Substitutions in a nanobody against a metalloregulation DNA-binding stress protein

The target, a Bacillales protein or possibly one domain of it: MNLENVLNQQIADFNVLYTKLHRFHWYVKGPQFFTLHEKFEEFYNETADYIDEYAERLLAIGGSPIATMKQFLQAATLSEDGNEQTSKRVKKW

The starting nanobody: EVQLVESGGGLVQPGGSLRLSCAASGVTSSNYLAGWFRQAPGKGREFVATHPLFFLIDRTNYADSVKGRFTISRDNAGNSVYLQMNSLRAEDTAVYYCLFDPLSGRSGSSSYMYWGQGTQVTVSS

In silico complex, binder last:
Amino acid sequence: MNLENVLNQQIADFNVLYTKLHRFHWYVKGPQFFTLHEKFEEFYNETADYIDEYAERLLAIGGSPIATMKQFLQAATLSEDGNEQTSKRVKKW
Amino acid sequence: EVQLVESGGGLVQPGGSLRLSCAASGVTSSNYLAGWFRQAPGKGREFVATHPLFFLIDRTNYADSVKGRFTISRDNAGNSVYLQMNSLRAEDTAVYYCLFDPLSGRSGSSSYMYWGQGTQVTVSS
């Protein structure tokens, strides 16, 4: 694996996280609803900025950002399934 | 701005161990990718290990050739990254470079990837 592949793995993981945070935003329930609902939105907006920052950095060093959902799922280390760890981290905030 | 100082390289026999350190100063972001790459003579710079420290993402990753032998870690109290290298082999001989790739989180991304100066690791009987 080279630097380009490392950066593309980060792009993939952030794209997966972006989608997971939308799901959490839509489905959050319970006594902390308003706080978590706002935090998930804040986080996926921040994640979108990170995706762009990595893609532009990869272009700047002569690489090619991956850009399809299939490519994101193939390269990501983060599972698109599973809710528990991300929700627990956000709840602690 | 960001300055990286690697240390811990040296000469070691096959099967031996070394621990590399990378001390970073001037880091102002709490979100960054840290990692280790290596370059053997006549080859390009090759991935070894990464340790991302992003909100909600903290998984380490390793090149297949080093899995189970190398461990990347970091000091949460400071901006230091480590590579523990066990069961060293002749093919691990290279200059090892640390990488810090901080994220700004803003448009107009003027942040840069930062590389250390490199530390030589030589595995020879």
């Amino acid at each position: 694996m080279n630097l380009e592949n490392v950066l593309n793995q980060q792009i993939a993981d952030f794209n997966v996280l972006y989608t997971k945070l939308h799901r959490f935003h839509w489905y959050v329930k319970g006594p902390q609803f308003f706080t978590l609902h706002e935090k998930f939105e804040e986080f996926y907006n921040e994640t979108a900025d990170y995706i762009d920052e990595y893609a532009e950095r990869l272009l700047a060093i002569g690489g090619s950002p991956i850009a399809t959902m299939k490519q994101f799922l193939q390269a990501a280390t983060l599972s698109e399934d599973g809710n528990e760890q991300t929700s627990k981290r956000v709840k602690k905030w | 701005e960001v300055q990286l100082v690697e240390s811990g390289g040296g000469l070691v026999q096959p099967g031996g161990s070394l621990r590399l350190s990378c001390a970073a100063s001037g880091v102002t972001s709490s979100n960054y990718l840290a990692g280790w790459f290596r370059q053997a003579p006549g080859k390009g710079r090759e991935f070894v290990a990464t340790h991302p420290l992003f909100f909600l993402i903290d998984r380490t990753n390793y090149a297949d050739s080093v899995k189970g032998r190398f461990t990347i870690s970091r000091d949460n109290a400071g901006n230091s990254v480590y590579l523990q290298m066990n069961s060293l082999r002749a093919e691990d001989t290279a200059v090892y470079y640390c990488l810090f790739d901080p994220l700004s989180g803003r448009s107009g991304s003027s942040s840069y990837m930062y590389w250390g100066q490199g530390t030589q690791v030589t595995v020879s009987s």

The site is largely helical. The binder's CDR2 loop lies against a mostly hydrophobic patch that includes target F14, L17, L21, F43 and W93. CDR3 meets the more polar stretch of target Y50, E53, Y54 and R57, CDR1 reaches target Q10 and Y50, and the framework covers the target's N-terminal end.

All structures and binding effects here come from a prediction model, and none from laboratory measurement. Numbering is sequential along each chain, without an antibody scheme. Substitutions always name binder residues, and the residues they touch are the target's. Each design is built on and compared with the incumbent, the best so far, which is initially the starting nanobody.

Q: L56 in CDR2 rests against target L17, L21, F43 and T86. In CDR3, the backbones of P102 and G105 hydrogen-bond to target R57 and E53 respectively. Do L56N, P102D and G105R together help or harm predicted binding?

A: They harm it, and the incumbent stays. The model cannot place this design reliably. Polar asparagine probably suits the greasy patch poorly, though replacing proline and glycine could also reshape CDR3.

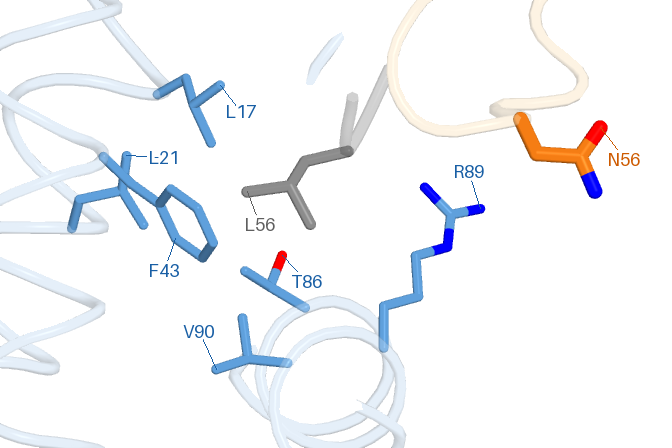
L56N laid onto the incumbent's pose near target L17, L21, F43 and T86, with the old side chain gray, the new one orange and target residues blue. Dashes in these pictures mark polar contacts in a single prediction; some don't hold up in repeat predictions, and the text doesn't count them.

Q: In CDR3, S104 hydrogen-bonds to target E53 through backbone and side chain, S109 has no steady partner, and S111 grazes target R57. Evaluate S104N, S109N and S111Q: is the predicted binder better, worse or equivalent?

A: Equivalent, so the incumbent stays. N104 keeps only the backbone bond, N109 remains free, and the Q111 backbone bonds to R57. These modest polar trades may cancel.

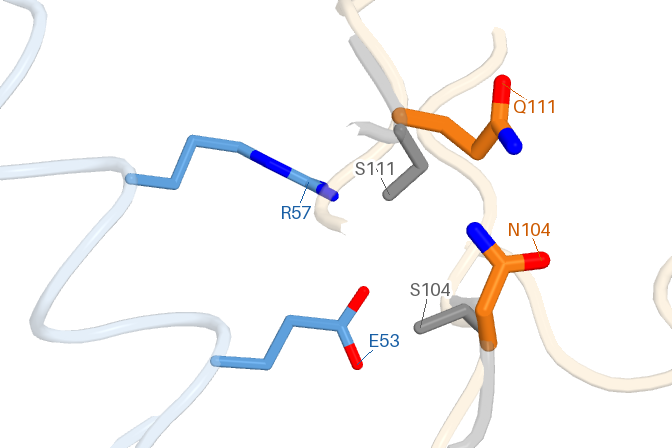
S111Q and S104N with target E53 and R57.

Q: F55 in CDR2 lies against target F43 and W93, and the G105 backbone bonds to target E53. With F55Y and G105I, is the binder predicted to hold on as well as before?

A: Yes, about as well, and the incumbent stays. Y55 keeps the aromatic packing, reaches target L17 and hydrogen-bonds to target E46. I105 leans on target Y50, but CDR3 loses backbone bonds to E53 and R57, perhaps offsetting those gains.

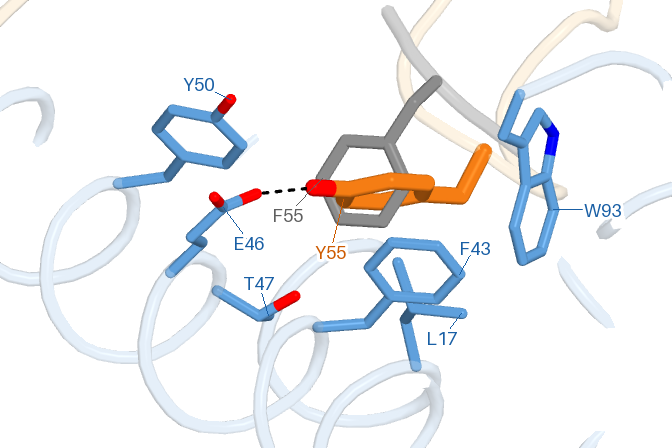
F55Y with target L17, F43, E46 and W93.

Q: Besides F55 against target F43 and W93, the binder has L103 among target F14, Y50, E53 and Y54, and CDR3's Y112 brushing target R57. Suppose someone swaps in F55L, L103D and Y112D. Is that a predicted upgrade?

A: No, a large downgrade, and it is discarded. No dependable pose emerges. Aspartate at 103 would put a negative charge among aromatic rings and beside E53, a plausible cause, but the design also gives up the rings at 55 and 112.

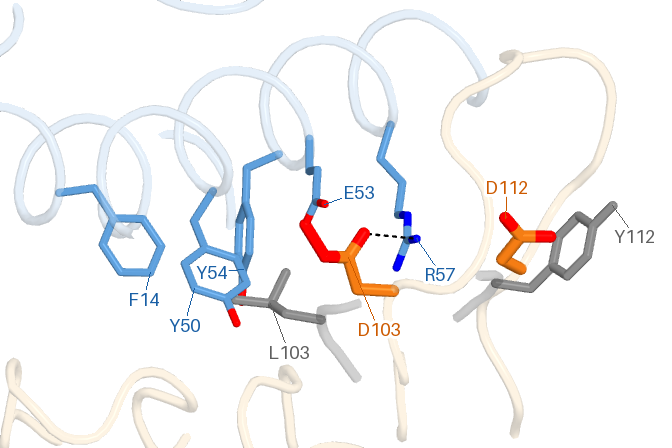
L103D and Y112D with target F14, Y50, E53, Y54 and R57.

Q: N31 in CDR1 hydrogen-bonds to target Y50, while Y112 only skims target R57. Is it correct that N31F with Y112F outperforms the incumbent in predicted binding?

A: Yes, by a wide margin, and both carry forward in the new incumbent. Their own contacts do not explain it: F31 has no steady partner and F112 still skims R57. However, binder Y32 now hydrogen-bonds to target Q10 and packs against Q10 and F14, so CDR1 may be better seated. Neither substitution can be credited alone.

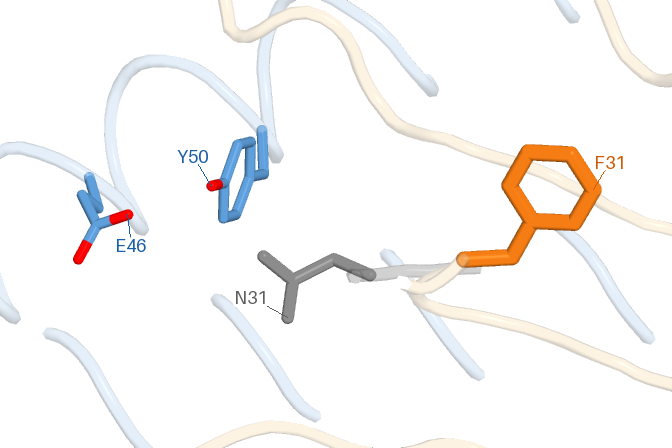
N31F with target E46 and Y50.

Q: L33 in CDR1 rests on target Q10, and F112 lightly touches target R57. Rank L33S with F112E against the incumbent: which is predicted to bind more strongly?

A: The incumbent, by far, and it stays. The variant has no trustworthy pose. Serine may be too small to cover Q10, and glutamate, although opposite in charge to R57, lacks the ring that may support CDR3.

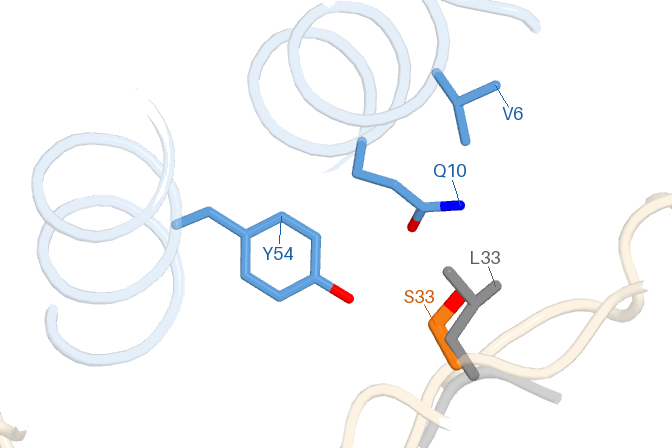
L33S with target V6, Q10 and Y54.

Q: Y32 hydrogen-bonds to target Q10 and sits against Q10, F14 and Y54. S107 in CDR3 touches and hydrogen-bonds to target D52. Do Y32M and S107A help or harm predicted binding?

A: They harm it greatly and are dropped. The model finds no convincing placement. Both substitutions remove a hydroxyl, so lost hydrogen bonding is one possible reason.

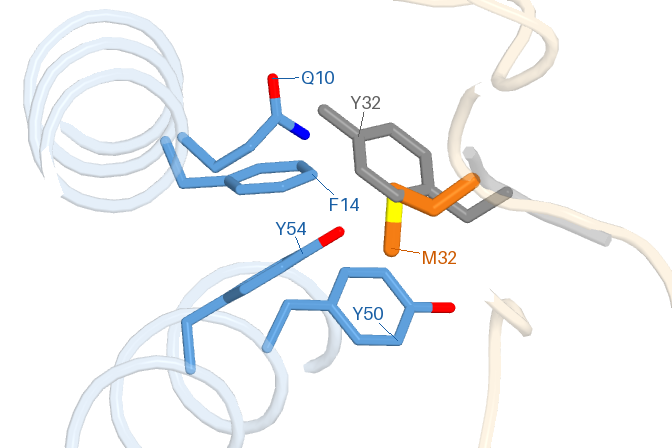
Y32M with target Q10, F14, Y50 and Y54.

Q: L53 in CDR2 touches target W93, L103 nestles among target F14, Y50, E53 and Y54, and F112 grazes target R57. Evaluate L53Y, L103E and F112Y: better, worse or equivalent in the prediction?

A: Much worse, so the incumbent stays. Y53 keeps W93 and the Y112 backbone bonds to R57, but E103 retains only Y50. The pose shifts, and binder Y32 loses target Q10 and F14. As with L103D, an acid beside E53 is a likely suspect.

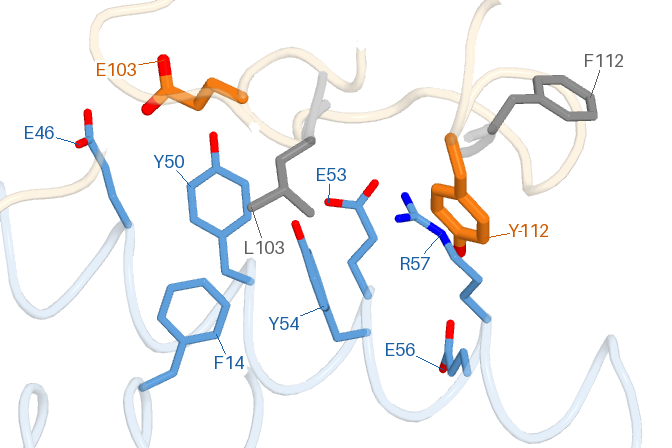
L103E and F112Y with target F14, Y50, E53, Y54 and R57.

Q: Y32 engages target Q10, F14 and Y54, while CDR2's P52 and R59 just brush target Q10 and T77 respectively. With Y32D, P52D and R59T, is the binder expected to hold on as well as before?

A: No, far less well, and the incumbent stays. The pose is uncertain. Aspartate cannot fill the tyrosine's space, and adding acids while removing an arginine probably sits badly with this acid-rich target.

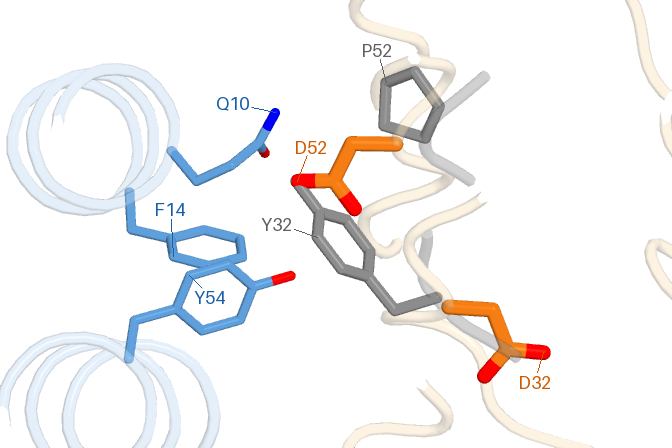
Y32D and P52D with target Q10, F14 and Y54.

Q: In the incumbent, F55 is surrounded by target L21, F40, F43, R89, V90 and W93. D58 in CDR2 forms a salt bridge with target R89, and F112 skims target R57. Suppose we swap in F55E, D58G and F112L. Is that a predicted upgrade?

A: No, a steep downgrade, and none is kept. The model settles on no credible pose. Burying glutamate in a mostly hydrophobic pocket is probably costly, and glycine cannot form the salt bridge.

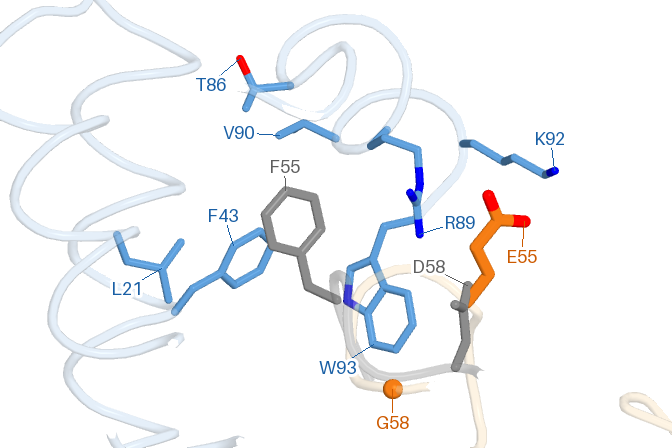
F55E and D58G laid onto the incumbent's pose, with target L21, F43, R89, V90 and W93.

Q: Y32 contacts target Q10, F14 and Y54. In CDR3, the G108 backbone bonds to target E56, and M113 lies on target L3 and L7. Is it correct that Y32R, G108A and M113L together outperform the incumbent in predicted binding?

A: Yes, and all three carry forward in the new incumbent. R32 packs against target Y50 and forms a salt bridge with target E53. L113 touches L7 and R57, while A108 has no steady partner. Binder D101 loses its salt bridge to target R57, and binder L103 loses target F14 and E53. Arginine's reach and positive charge may outweigh these losses, though its share is not isolated.

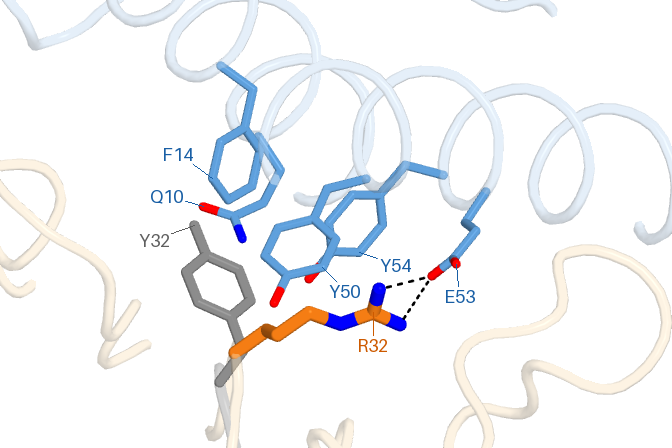
Y32R with target Q10, F14, Y50, E53 and Y54.

Q: P52 grazes target Q10, and D101 in CDR3 both touches and hydrogen-bonds to target Y54. Rank P52V with D101L against the incumbent: which looks stronger in the model?

A: The incumbent, by a large margin, so it stays. V52 still grazes Q10, and L101 touches Y54 without the hydrogen bond. The pose moves and binder R32 loses its salt bridge to target E53. Losing either the polar anchor or the rigid proline could be responsible.

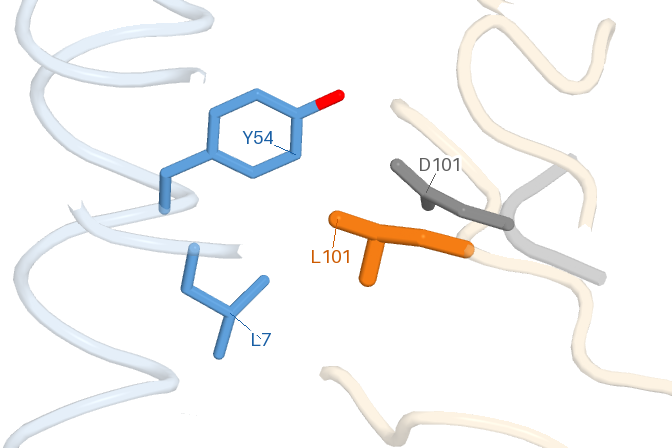
D101L with target L7 and Y54.

Q: In CDR3, L99 brushes target L3, and A108 has no lasting contact. Do L99A and A108M help or harm predicted binding?

A: They harm it severely and are discarded. No reliable pose is found. Such sparse contacts do not explain the result, though L99 might support the loop from its base.

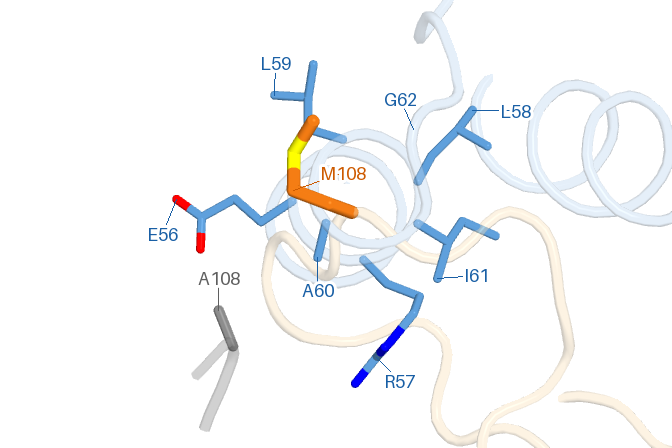
A108M laid onto the incumbent's pose, with target E56, R57, L59 and A60.

Q: L53 touches target W93, F55 fills the pocket lined by target L21, F40, F43, R89, V90 and W93, and D101 bonds to target Y54. Evaluate L53V, F55P and D101I: is the predicted binder better, worse or equivalent?

A: Worse, and the incumbent stays. V53 loses contact, P55 keeps only W93, and I101 merely grazes target L7 and Y54. The pose shifts and the bridge from binder R32 to target E53 disappears. Smaller CDR2 side chains probably leave the pocket underfilled.

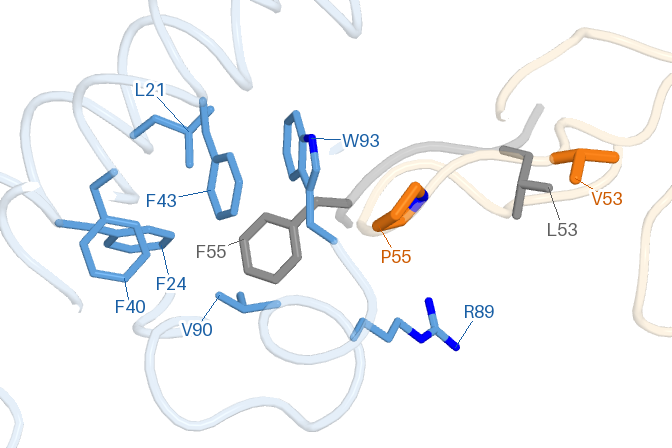
F55P and L53V with target L21, F40, F43, V90 and W93.

Q: R32 lies on target Y50 and pairs with target E53, while L53 and F55 meet target W93 and the adjoining pocket. With R32Y, L53V and F55P, is the binder predicted to hold on as well as before?

A: No, less well, so the incumbent stays. Y32 and V53 have no steady partners, and P55 reaches only W93. Binder D101 regains its salt bridge to target R57, apparently without making up for the lost packing.

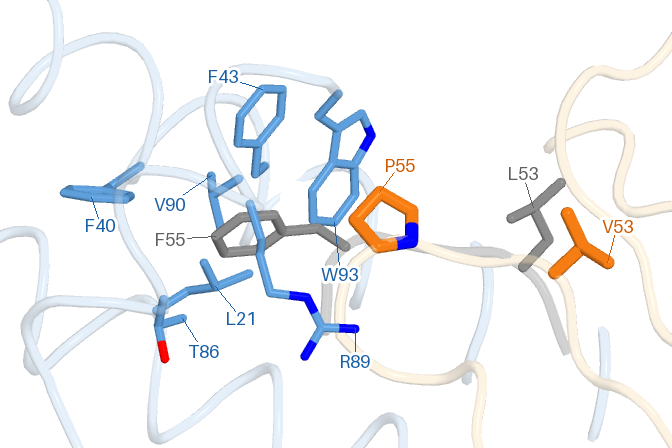
F55P and L53V with target L21, F43, R89, V90 and W93.

Q: R32 pairs with target E53, F55 occupies the hydrophobic pocket, and S111 brushes target E53 and R57. Suppose someone swaps in R32D, F55I and S111D. Is that a predicted upgrade?

A: No, a major downgrade, and it is dropped. The model cannot dock it with confidence. Both aspartates may be repelled by E53, and isoleucine lacks the broad aromatic face of F55.

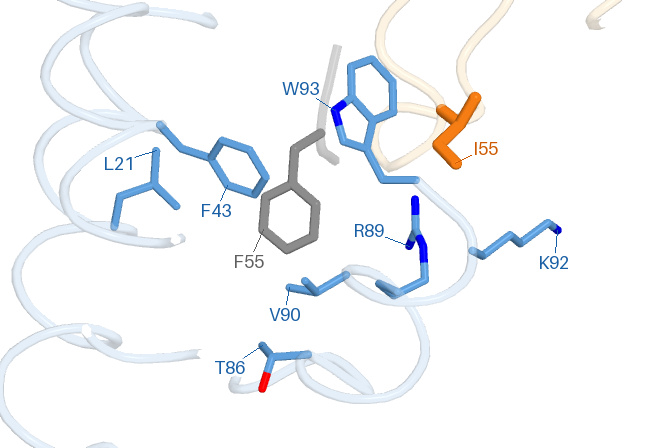
F55I laid onto the incumbent's pose, with target L21, F43, V90 and W93.

Q: A108 has no steady partner, and F112 now rests against target R57. Is it correct that A108I with F112Y outperforms the incumbent in predicted binding?

A: No, they are on par, and the incumbent stays. I108 remains free and Y112 keeps the contact with R57. Either ring seems able to lie against that arginine, and bulk at 108 is not necessarily harmful.

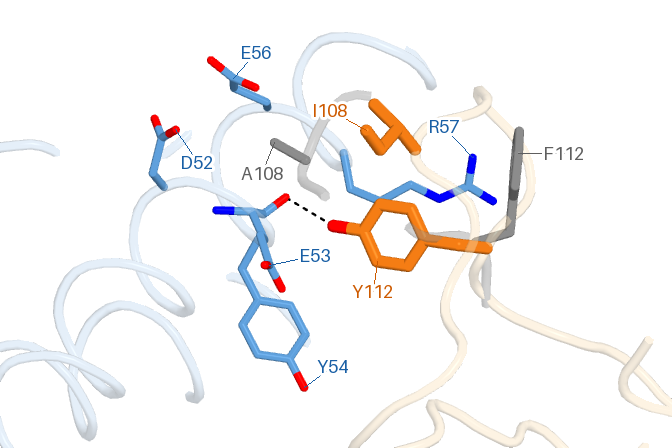
F112Y and A108I with target E53, E56 and R57.

Q: D58 forms a salt bridge with target R89, L99 grazes target L3, and CDR3's R106 brushes target D49 and E53. Rank D58A, L99F and R106K against the incumbent: which is predicted to bind more strongly?

A: The incumbent, by far, so it stays. A58 only skims target Q85 and R89, and F99 and K106 have no steady partners. The pose shifts and binder L53 leaves target W93. The broken salt bridge is a plausible cause, as is disturbing position 99.

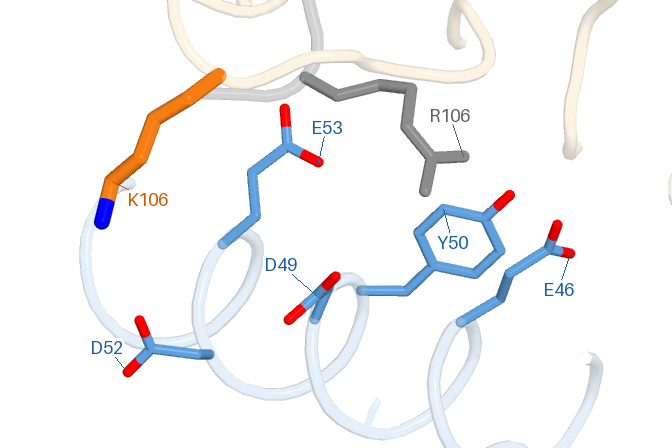
R106K with target D49, D52 and E53.

Q: L53 touches target W93, and F55 fills the pocket beside it. Do L53V and F55P, with nothing else changed, help or harm predicted binding?

A: They harm it greatly, and the incumbent stays. V53 loses contact and P55 reaches only target F43 and W93. The pair is thus enough to cause a loss, probably through poorer pocket filling. The contacts do not clearly explain why the drop is milder when D101I or R32Y accompanies it.

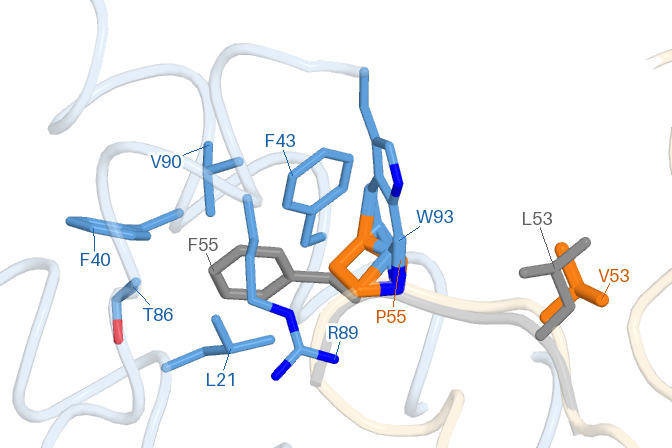
F55P and L53V with target L21, F40, F43, R89, V90 and W93.

The best design overall carries N31F, Y32R, G108A, Y112F and M113L. Its predicted binding is far better than the start's, and its modelled interface is moderately confident.

Its sequence: EVQLVESGGGLVQPGGSLRLSCAASGVTSSFRLAGWFRQAPGKGREFVATHPLFFLIDRTNYADSVKGRFTISRDNAGNSVYLQMNSLRAEDTAVYYCLFDPLSGRSASSSFLYWGQGTQVTVSS

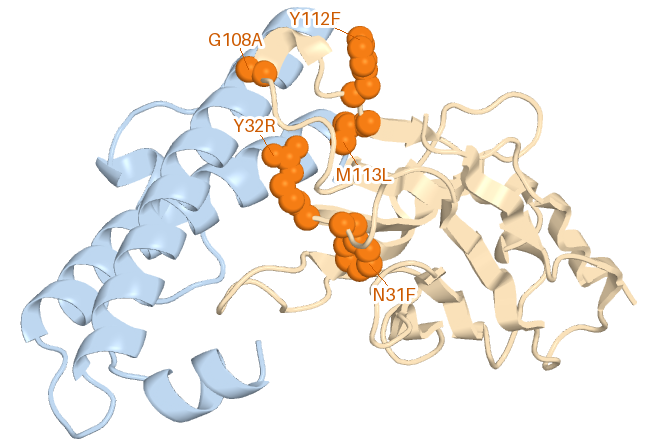
The whole final complex, with the target pale blue, the binder pale orange and side chains that differ from the start as orange spheres.

The predictions favor a large hydrophobic CDR2 surface. Binder L53, F54, F55, L56 and I57 cover the patch around target F14, L17, L21, F43 and W93, and position 55 appears to need an aromatic ring, either phenylalanine or tyrosine. Binder L33 rests on target Q10, while framework F37 and F47 cover the target's N-terminal end.

Around that core, the model favors matched polar partners: binder R32 with target E53, binder D58 with target R89, and binder D101 with target Y54. It also favors an aromatic at 112 against target R57, and the best design has leucine at 113 beside target L7.

Predicted binding falls in designs that put acids at binder 32, 55, 103 or 112, shrink 53 and 55 together, make 33 or 56 polar, or replace L99, D58 or D101. Because the substitutions come in groups, these are patterns to avoid rather than proven effects of single residues.